A histidine on a short helix, flanked by leucines, alanines and an aspartate, is the most distinctive residue of this site on a transporter from Litorivicinus lipolyticus. The binder is a 65-residue miniprotein. Nothing here is measured: every structure and every effect is a prediction.

Target sequence: MLLGLDPRLSPDLLHALASMGHGDSIALVDANYPAAAQATRLICARGFGLIDALQAVQSLLPLESASMPNAERPIHQKIQQCCKISVAPLPDSEFYSAVRGCFAIVATGAPELYGNVVLTKAAIGS

Starting binder: GSSSLPQYESEEEYEESREEGKEIFDEFEARGVFESDDRELIEEFYRKLEELFRKYGIEVEFELN

Backbone model:
């Protein structure tokens, strides 16, 4: 087992996470989201559900903040249970504006509607 | 917090870095890094990744936990 690296981190995902500066964000989106049309940097992770992707990402990415759609679906309870920090539910316009501004978008295979989360890399205490 | 500076000067530069990263990843995967307790091999992998990112002006730290 590789110490400190989650085995679900693909080369592209690991590279993107390491490339992010503090304050950059990454979006994990469900299979229905038009990721290819909107991503500055697209990472394909169609083999993973949203929770799998979240677990992999937060194993490496120190989190300053997190947000999700304010749709109150079961997936949003699971996101909150999984995430190491509180996840702010946001109105659609605010949330999807944040997705479009992310450093990268991870296109998961998650079937859940509104199964999306935005994670912001912590500013390392400088 | 502080705002991040642009990490790469262009998307072409990002793609070059990504391809180099994939080569390092594939080499060390073939050497068994993901299935190994060999601390020296894992540290070599991390050092190679850090060297790659430093080439592009990006400072990263991979830590063993």
């Amino acid at each position: 087992m590789l110490l400190g690296l989650d085995p679900r981190l693909s080369p592209d995902l690991l590279h993107a996470l390491a490339s992010m500066g503090h304050g950059d964000s990454i979006a994990l989106v469900d299979a229905n989201y038009p990721a290819a049309a909107q991503a500055t940097r697209l990472i394909c992770a169609r083999g993973f559900g949203l929770i799998d992707a979240l677990q992999a990402v937060q194993s490496l990415l120190p989190l300053e903040s997190a947000s999700m759609p304010n749709a109150e679906r079961p997936i949003h309870q699971k996101i909150q249970q999984c995430c190491k920090i509180s996840v702010a539910p946001l109105p659609d316009s605010e949330f999807y504006s944040a997705v479009r501004g992310c450093f990268a978008i991870v296109a998961t295979g998650a079937p859940e509607l509104y199964g999306n989360v935005v994670l912001t890399k912590a500013a390392i205490g400088s | 917090g502080s705002s991040s500076l642009p990490q790469y000067e262009s998307e072409e530069e990002y793609e070059e870095s990504r391809e180099e990263g994939k080569e390092i990843f594939d080499e060390f995967e073939a050497r068994g890094v993901f299935e190994s307790d060999d601390r020296e091999l894992i540290e070599e992998f991390y050092r190679k990744l850090e060297e790659l990112f430093r080439k592009y002006g990006i400072e990263v730290e991979f830590e063993l936990n």

Each variant is made from, and compared with, the best design so far. Edits always refer to binder residues.

Problem: Tyr14, in the binder's first helix, packs against the target's His15, Arg41 and Phe103. What does Y14I do?

Solution: Predicted affinity decreases sharply, and no reliable binding pose emerges. A short, branched isoleucine probably cannot span the surface the ring covers.

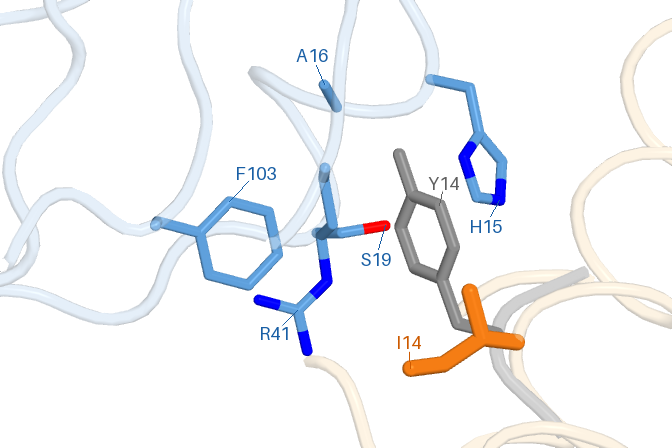
Y14I overlaid on the earlier pose near target His15, Arg41 and Phe103, with the old side chain gray, the new one orange and target residues blue. Only one of the repeated predictions is pictured each time, with dashes for its possible hydrogen bonds; some don't hold up in repeat predictions, and the text doesn't count them.

Problem: Binder loop residue Phe62 rests on the target's Leu60. How does F62H fare?

Solution: It is predicted to be very harmful, leaving the pose uncertain. Histidine is smaller and more polar, likely a poor partner for leucine.

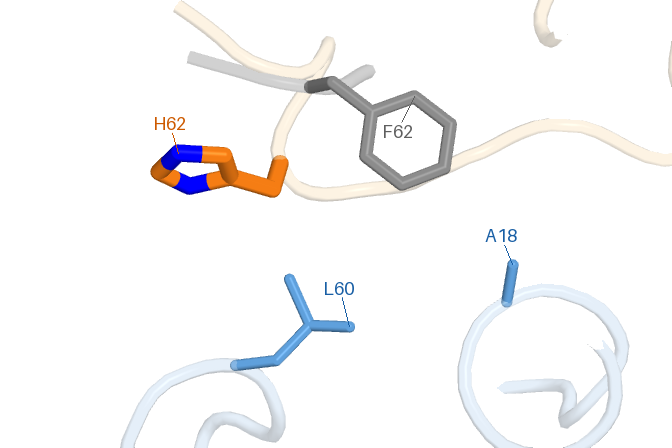
F62H overlaid on the earlier pose near target Ala18 and Leu60.

Problem: Phe25, in the first helix, lies against the target's Ser10 and Pro11. What follows from F25L?

Solution: The variant is predicted to bind far more weakly, with no dependable pose. Aromatic faces stack well on proline, which leucine may be unable to imitate.

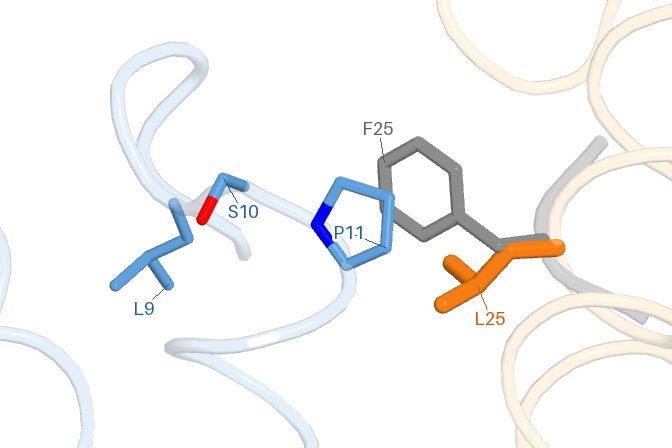
F25L beside target Leu9, Ser10 and Pro11.

Problem: Besides Phe25 on that patch, the binder has Tyr46 in its second helix, touching target Leu5 and hydrogen bonding to the backbone of target Leu3. What about F25W/Y46F?

Solution: Predicted binding is improved, and both edits are carried forward. Trp25 keeps the old contacts and adds target Leu9 and Leu14, while Phe46 gives up the hydrogen bond but stays on Leu5. The broader tryptophan ring plausibly helps, though neither edit is tested alone.

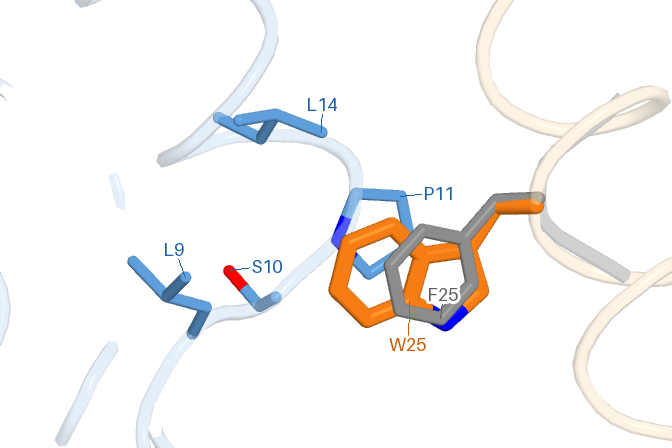
F25W beside target Leu9, Ser10, Pro11 and Leu14.

Problem: Ser4, in the binder's opening loop, initially hydrogen bonds to target Asp24 but now has no lasting contact. Does S4N matter?

Solution: Predicted binding is essentially unchanged, so serine stays. Asn4 only grazes Asp24, apparently too lightly to count.

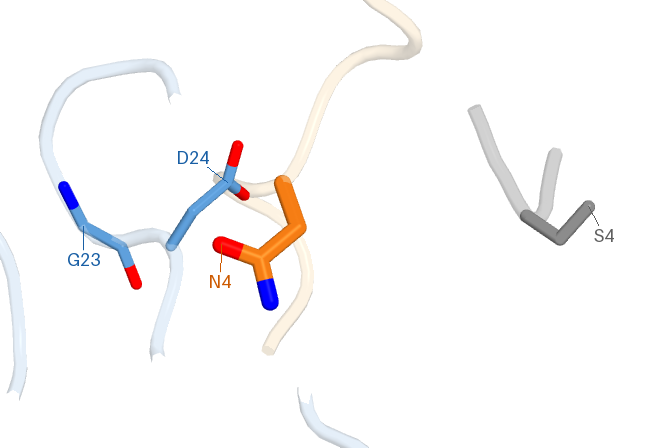
S4N near target Gly23 and Asp24, with the old binder overlaid on the new pose.

Problem: Tyr14 still covers the target's His15, Arg41 and Phe103. What is the effect of Y14Q?

Solution: It is expected to reduce affinity greatly, and the binder finds no convincing pose. Glutamine can hydrogen bond but, like isoleucine, lacks the ring this spot seems to need.

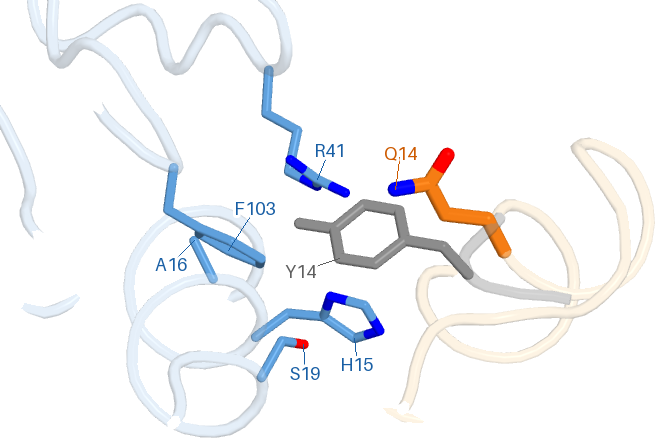
Y14Q near target His15, Arg41 and Phe103.

Problem: In the second helix, Phe46 touches target Leu5 and Leu49 touches target Leu14. What does F46T/L49T do?

Solution: Predicted affinity decreases. Neither threonine holds a contact, and the binder shifts, bringing its Phe62 against target Leu17. Small polar side chains probably leave these leucines poorly covered.

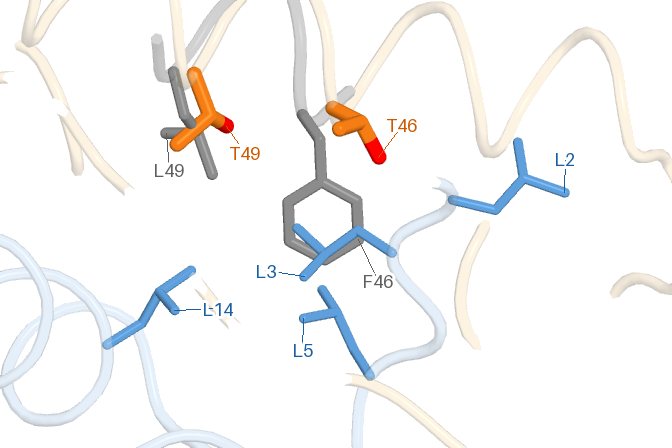
F46T/L49T near target Leu2, Leu3, Leu5 and Leu14.

Problem: In the first helix, Arg18 forms a salt bridge with target Asp12 and contacts target His15, while Lys22 leans on target Pro11. How does R18L/K22F fare?

Solution: Predicted binding is severely reduced, with no trustworthy pose. Losing both positive charges near Asp12 may be responsible, but the edits' shares cannot be separated here.

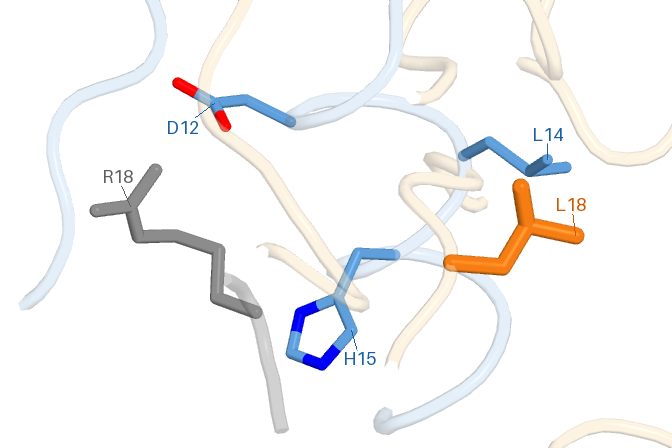
R18L overlaid on the earlier pose near target Asp12, Leu14 and His15.

Problem: Gly21, also in the first helix, makes no regular contact with the target. What follows from G21I?

Solution: Predicted affinity increases greatly, and the edit is kept. Ile21 packs against target His15. Binder Tyr14 also gains target Ser19, and binder Phe45 and Phe46 gain target Leu3. Isoleucine probably fills an empty space, and replacing glycine may steady the helix.

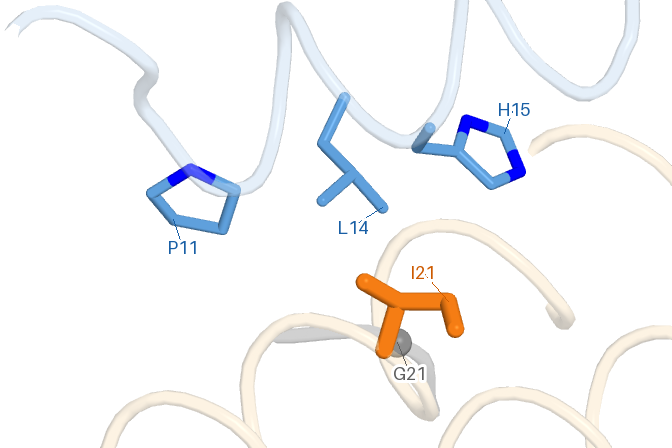
G21I beside target Pro11, Leu14 and His15.

Problem: Arg18 still pairs with target Asp12 and contacts target His15. What does R18L do alone?

Solution: This variant is predicted to bind more weakly. Leu18 touches both residues and keeps the backbone hydrogen bond to His15, but cannot form a salt bridge. Binder Lys22 takes over that pairing, while binder Phe34, Phe45 and Phe46 lose target Leu3. The substitute bridge appears not to compensate.

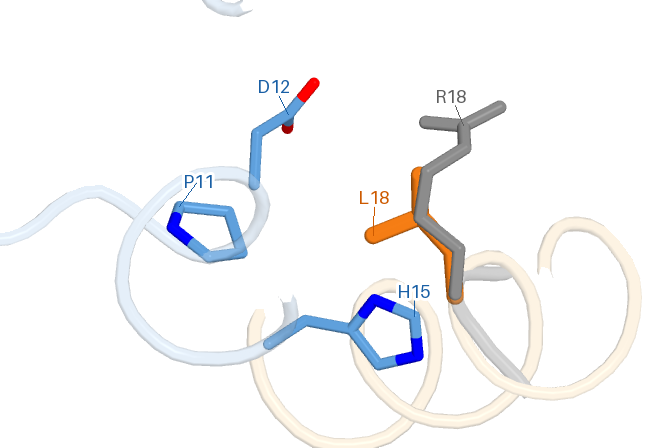
R18L beside target Pro11, Asp12 and His15.

Problem: Glu43, in the second helix, has no persistent target contact. Does the charge reversal E43K matter?

Solution: It is predicted to be harmless but brings no gain, so it is not kept. Lys43 also stays clear of the target, which likely explains the indifference.

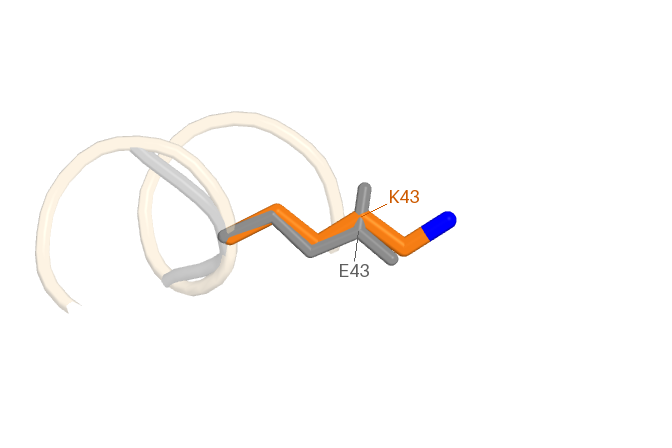
E43K, with no target residue close enough to draw.

Problem: Pro6, in the opening loop, brushes the target's Gly21 and Asp24. What about P6G?

Solution: The edit is predicted to be helpful and is carried forward. Gly6 itself only skims the target, but its neighbours gain hydrogen bonds: Ser4 through its backbone to target Arg41, and Gln7 to the backbone of target Ala18 and Ser19. Binder Phe45 and Ile58 lose some packing. Glycine's flexibility may let the loop settle more favorably.

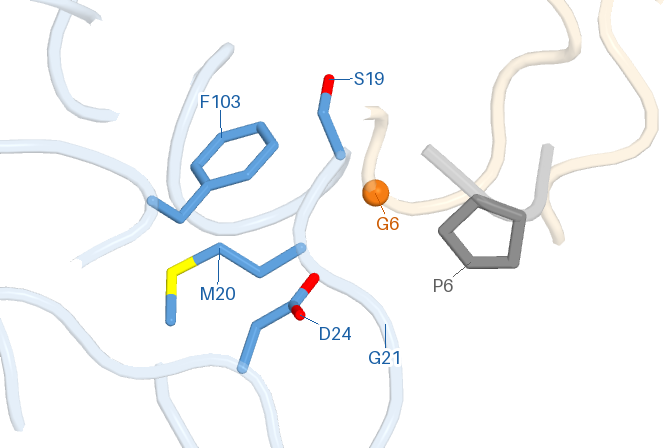
P6G near target Ser19, Met20, Gly21, Asp24 and Phe103, with the old binder overlaid on the new pose.

Problem: Glu11, in the first helix, forms a salt bridge with target Arg41, and Ile42, in the second, packs against target Leu2 and Leu3. What does E11W/I42L do?

Solution: Predicted affinity decreases steeply. Trp11 finds no stable partner and Leu42 retains only Leu3. Despite new contacts elsewhere, binder Phe34 and Phe46 lose Leu3, and binder Leu64 loses Leu2. The missing salt bridge, the looser packing or both could be responsible.

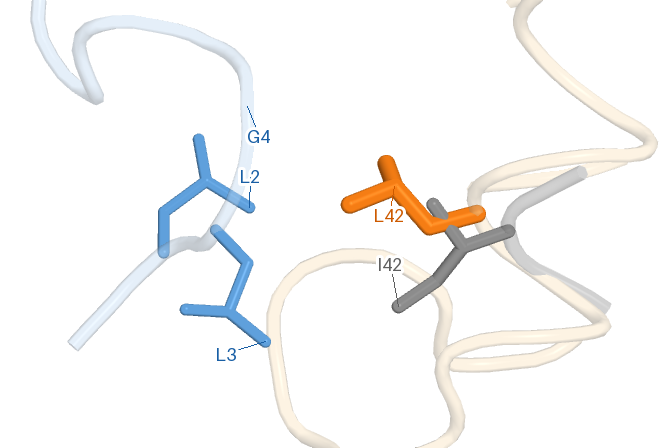
I42L beside target Leu2, Leu3 and Gly4.

Problem: Tyr14 now touches the target's His15, Ser19, Arg41 and Phe103, and Phe62 touches its Leu5, Leu14 and Leu60. How does Y14D/F62Y fare?

Solution: The pair is expected to reduce affinity drastically, and no credible pose remains. Aspartate removes a ring, as the earlier edits at position 14 do, while tyrosine brings a hydroxyl among leucines. Either might be costly.

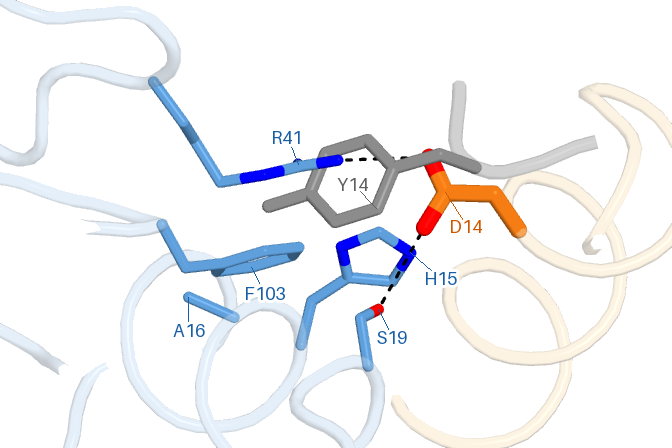
Y14D near target His15, Ser19, Arg41 and Phe103.

Problem: Loop residue Gln7 hydrogen bonds to the target backbone at Ala18, Ser19 and Met20, and Trp25 covers target Leu9, Ser10, Pro11 and Leu14. What follows from Q7N/W25F?

Solution: Predicted binding is reduced. Asn7 keeps the same hydrogen-bond partners, but Phe25 no longer reaches Leu9. Among other rearrangements, binder Phe34, Ile42 and Phe46 lose target Leu3. The smaller ring is a plausible cause, although Q7N may contribute.

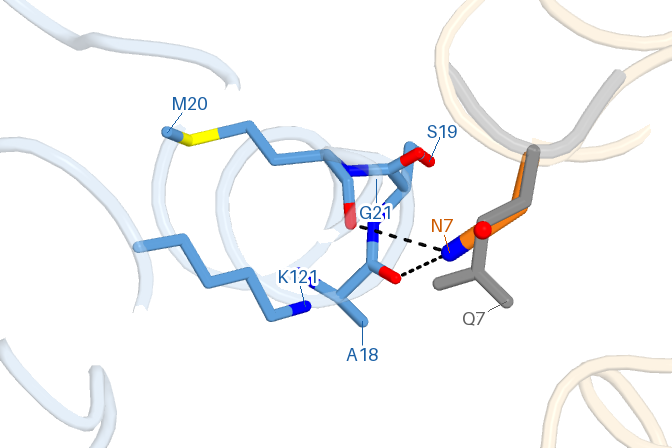
Q7N near target Ala18, Ser19, Met20, Gly21 and Lys121.

Problem: Phe34, in the loop between the binder's helices, rests on target Leu3. What is the effect of F34V?

Solution: The variant is predicted to bind much more weakly. Val34 merely brushes target Pro7, binder Phe46 loses target Leu3 and Gly4, and binder Leu64 loses target Leu2. The large ring probably supports the whole cluster around the target's N-terminus.

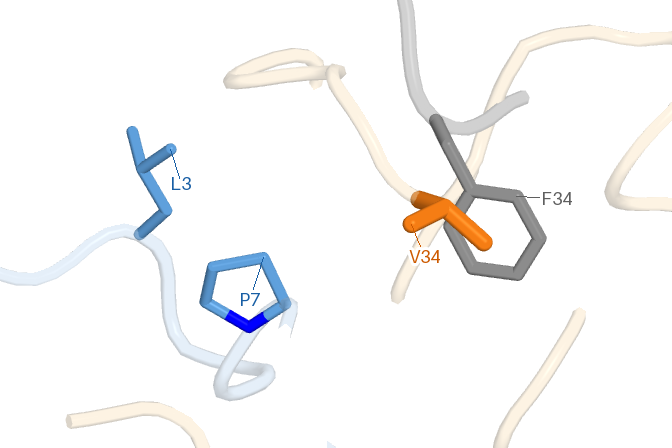
F34V near target Leu3 and Pro7.

Problem: Phe46 lies across the target's Leu3, Gly4 and Leu5. What does F46A do?

Solution: It is predicted to be harmful. Ala46 makes no lasting contact, and although binder Phe45 picks up Leu5, binder Phe34 and Leu64 lose their hold on the same target loop. Alanine, like threonine, seems too small here.

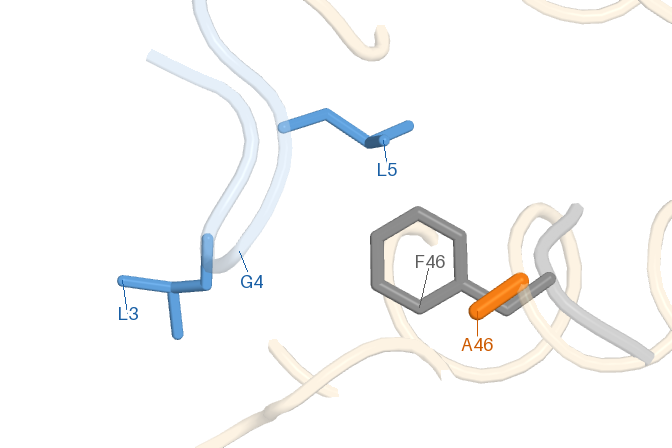
F46A near target Leu3, Gly4 and Leu5.

The best design overall carries P6G/G21I/F25W/Y46F. It has a confidently modelled interface and is predicted to bind far more tightly than the starting binder.

Final binder: GSSSLGQYESEEEYEESREEIKEIWDEFEARGVFESDDRELIEEFFRKLEELFRKYGIEVEFELN

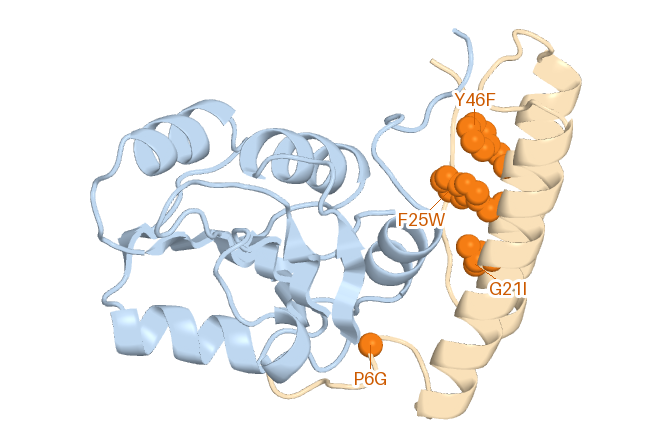
The final complex, with the target pale blue, the binder pale orange and side chains that differ from the start as orange spheres.

Around the target's His15 and Pro11, the predictions favor broad packing from the binder's first helix: tyrosine at 14, isoleucine rather than glycine at 21, and an aromatic ring at 25, with tryptophan in the best design. Against the target's N-terminal leucines and Leu60, they favor phenylalanine at binder positions 34, 46 and 62.

Among polar contacts, the predictions favor Arg18 opposite target Asp12, and a flexible glycine at binder position 6 beside Gln7's hydrogen bonds. Binder Glu11 opposite target Arg41 is worth keeping, although its role is never isolated. The main things to avoid are smaller or more polar replacements for the interface rings, while the edits tried at binder positions 4 and 43 make little predicted difference.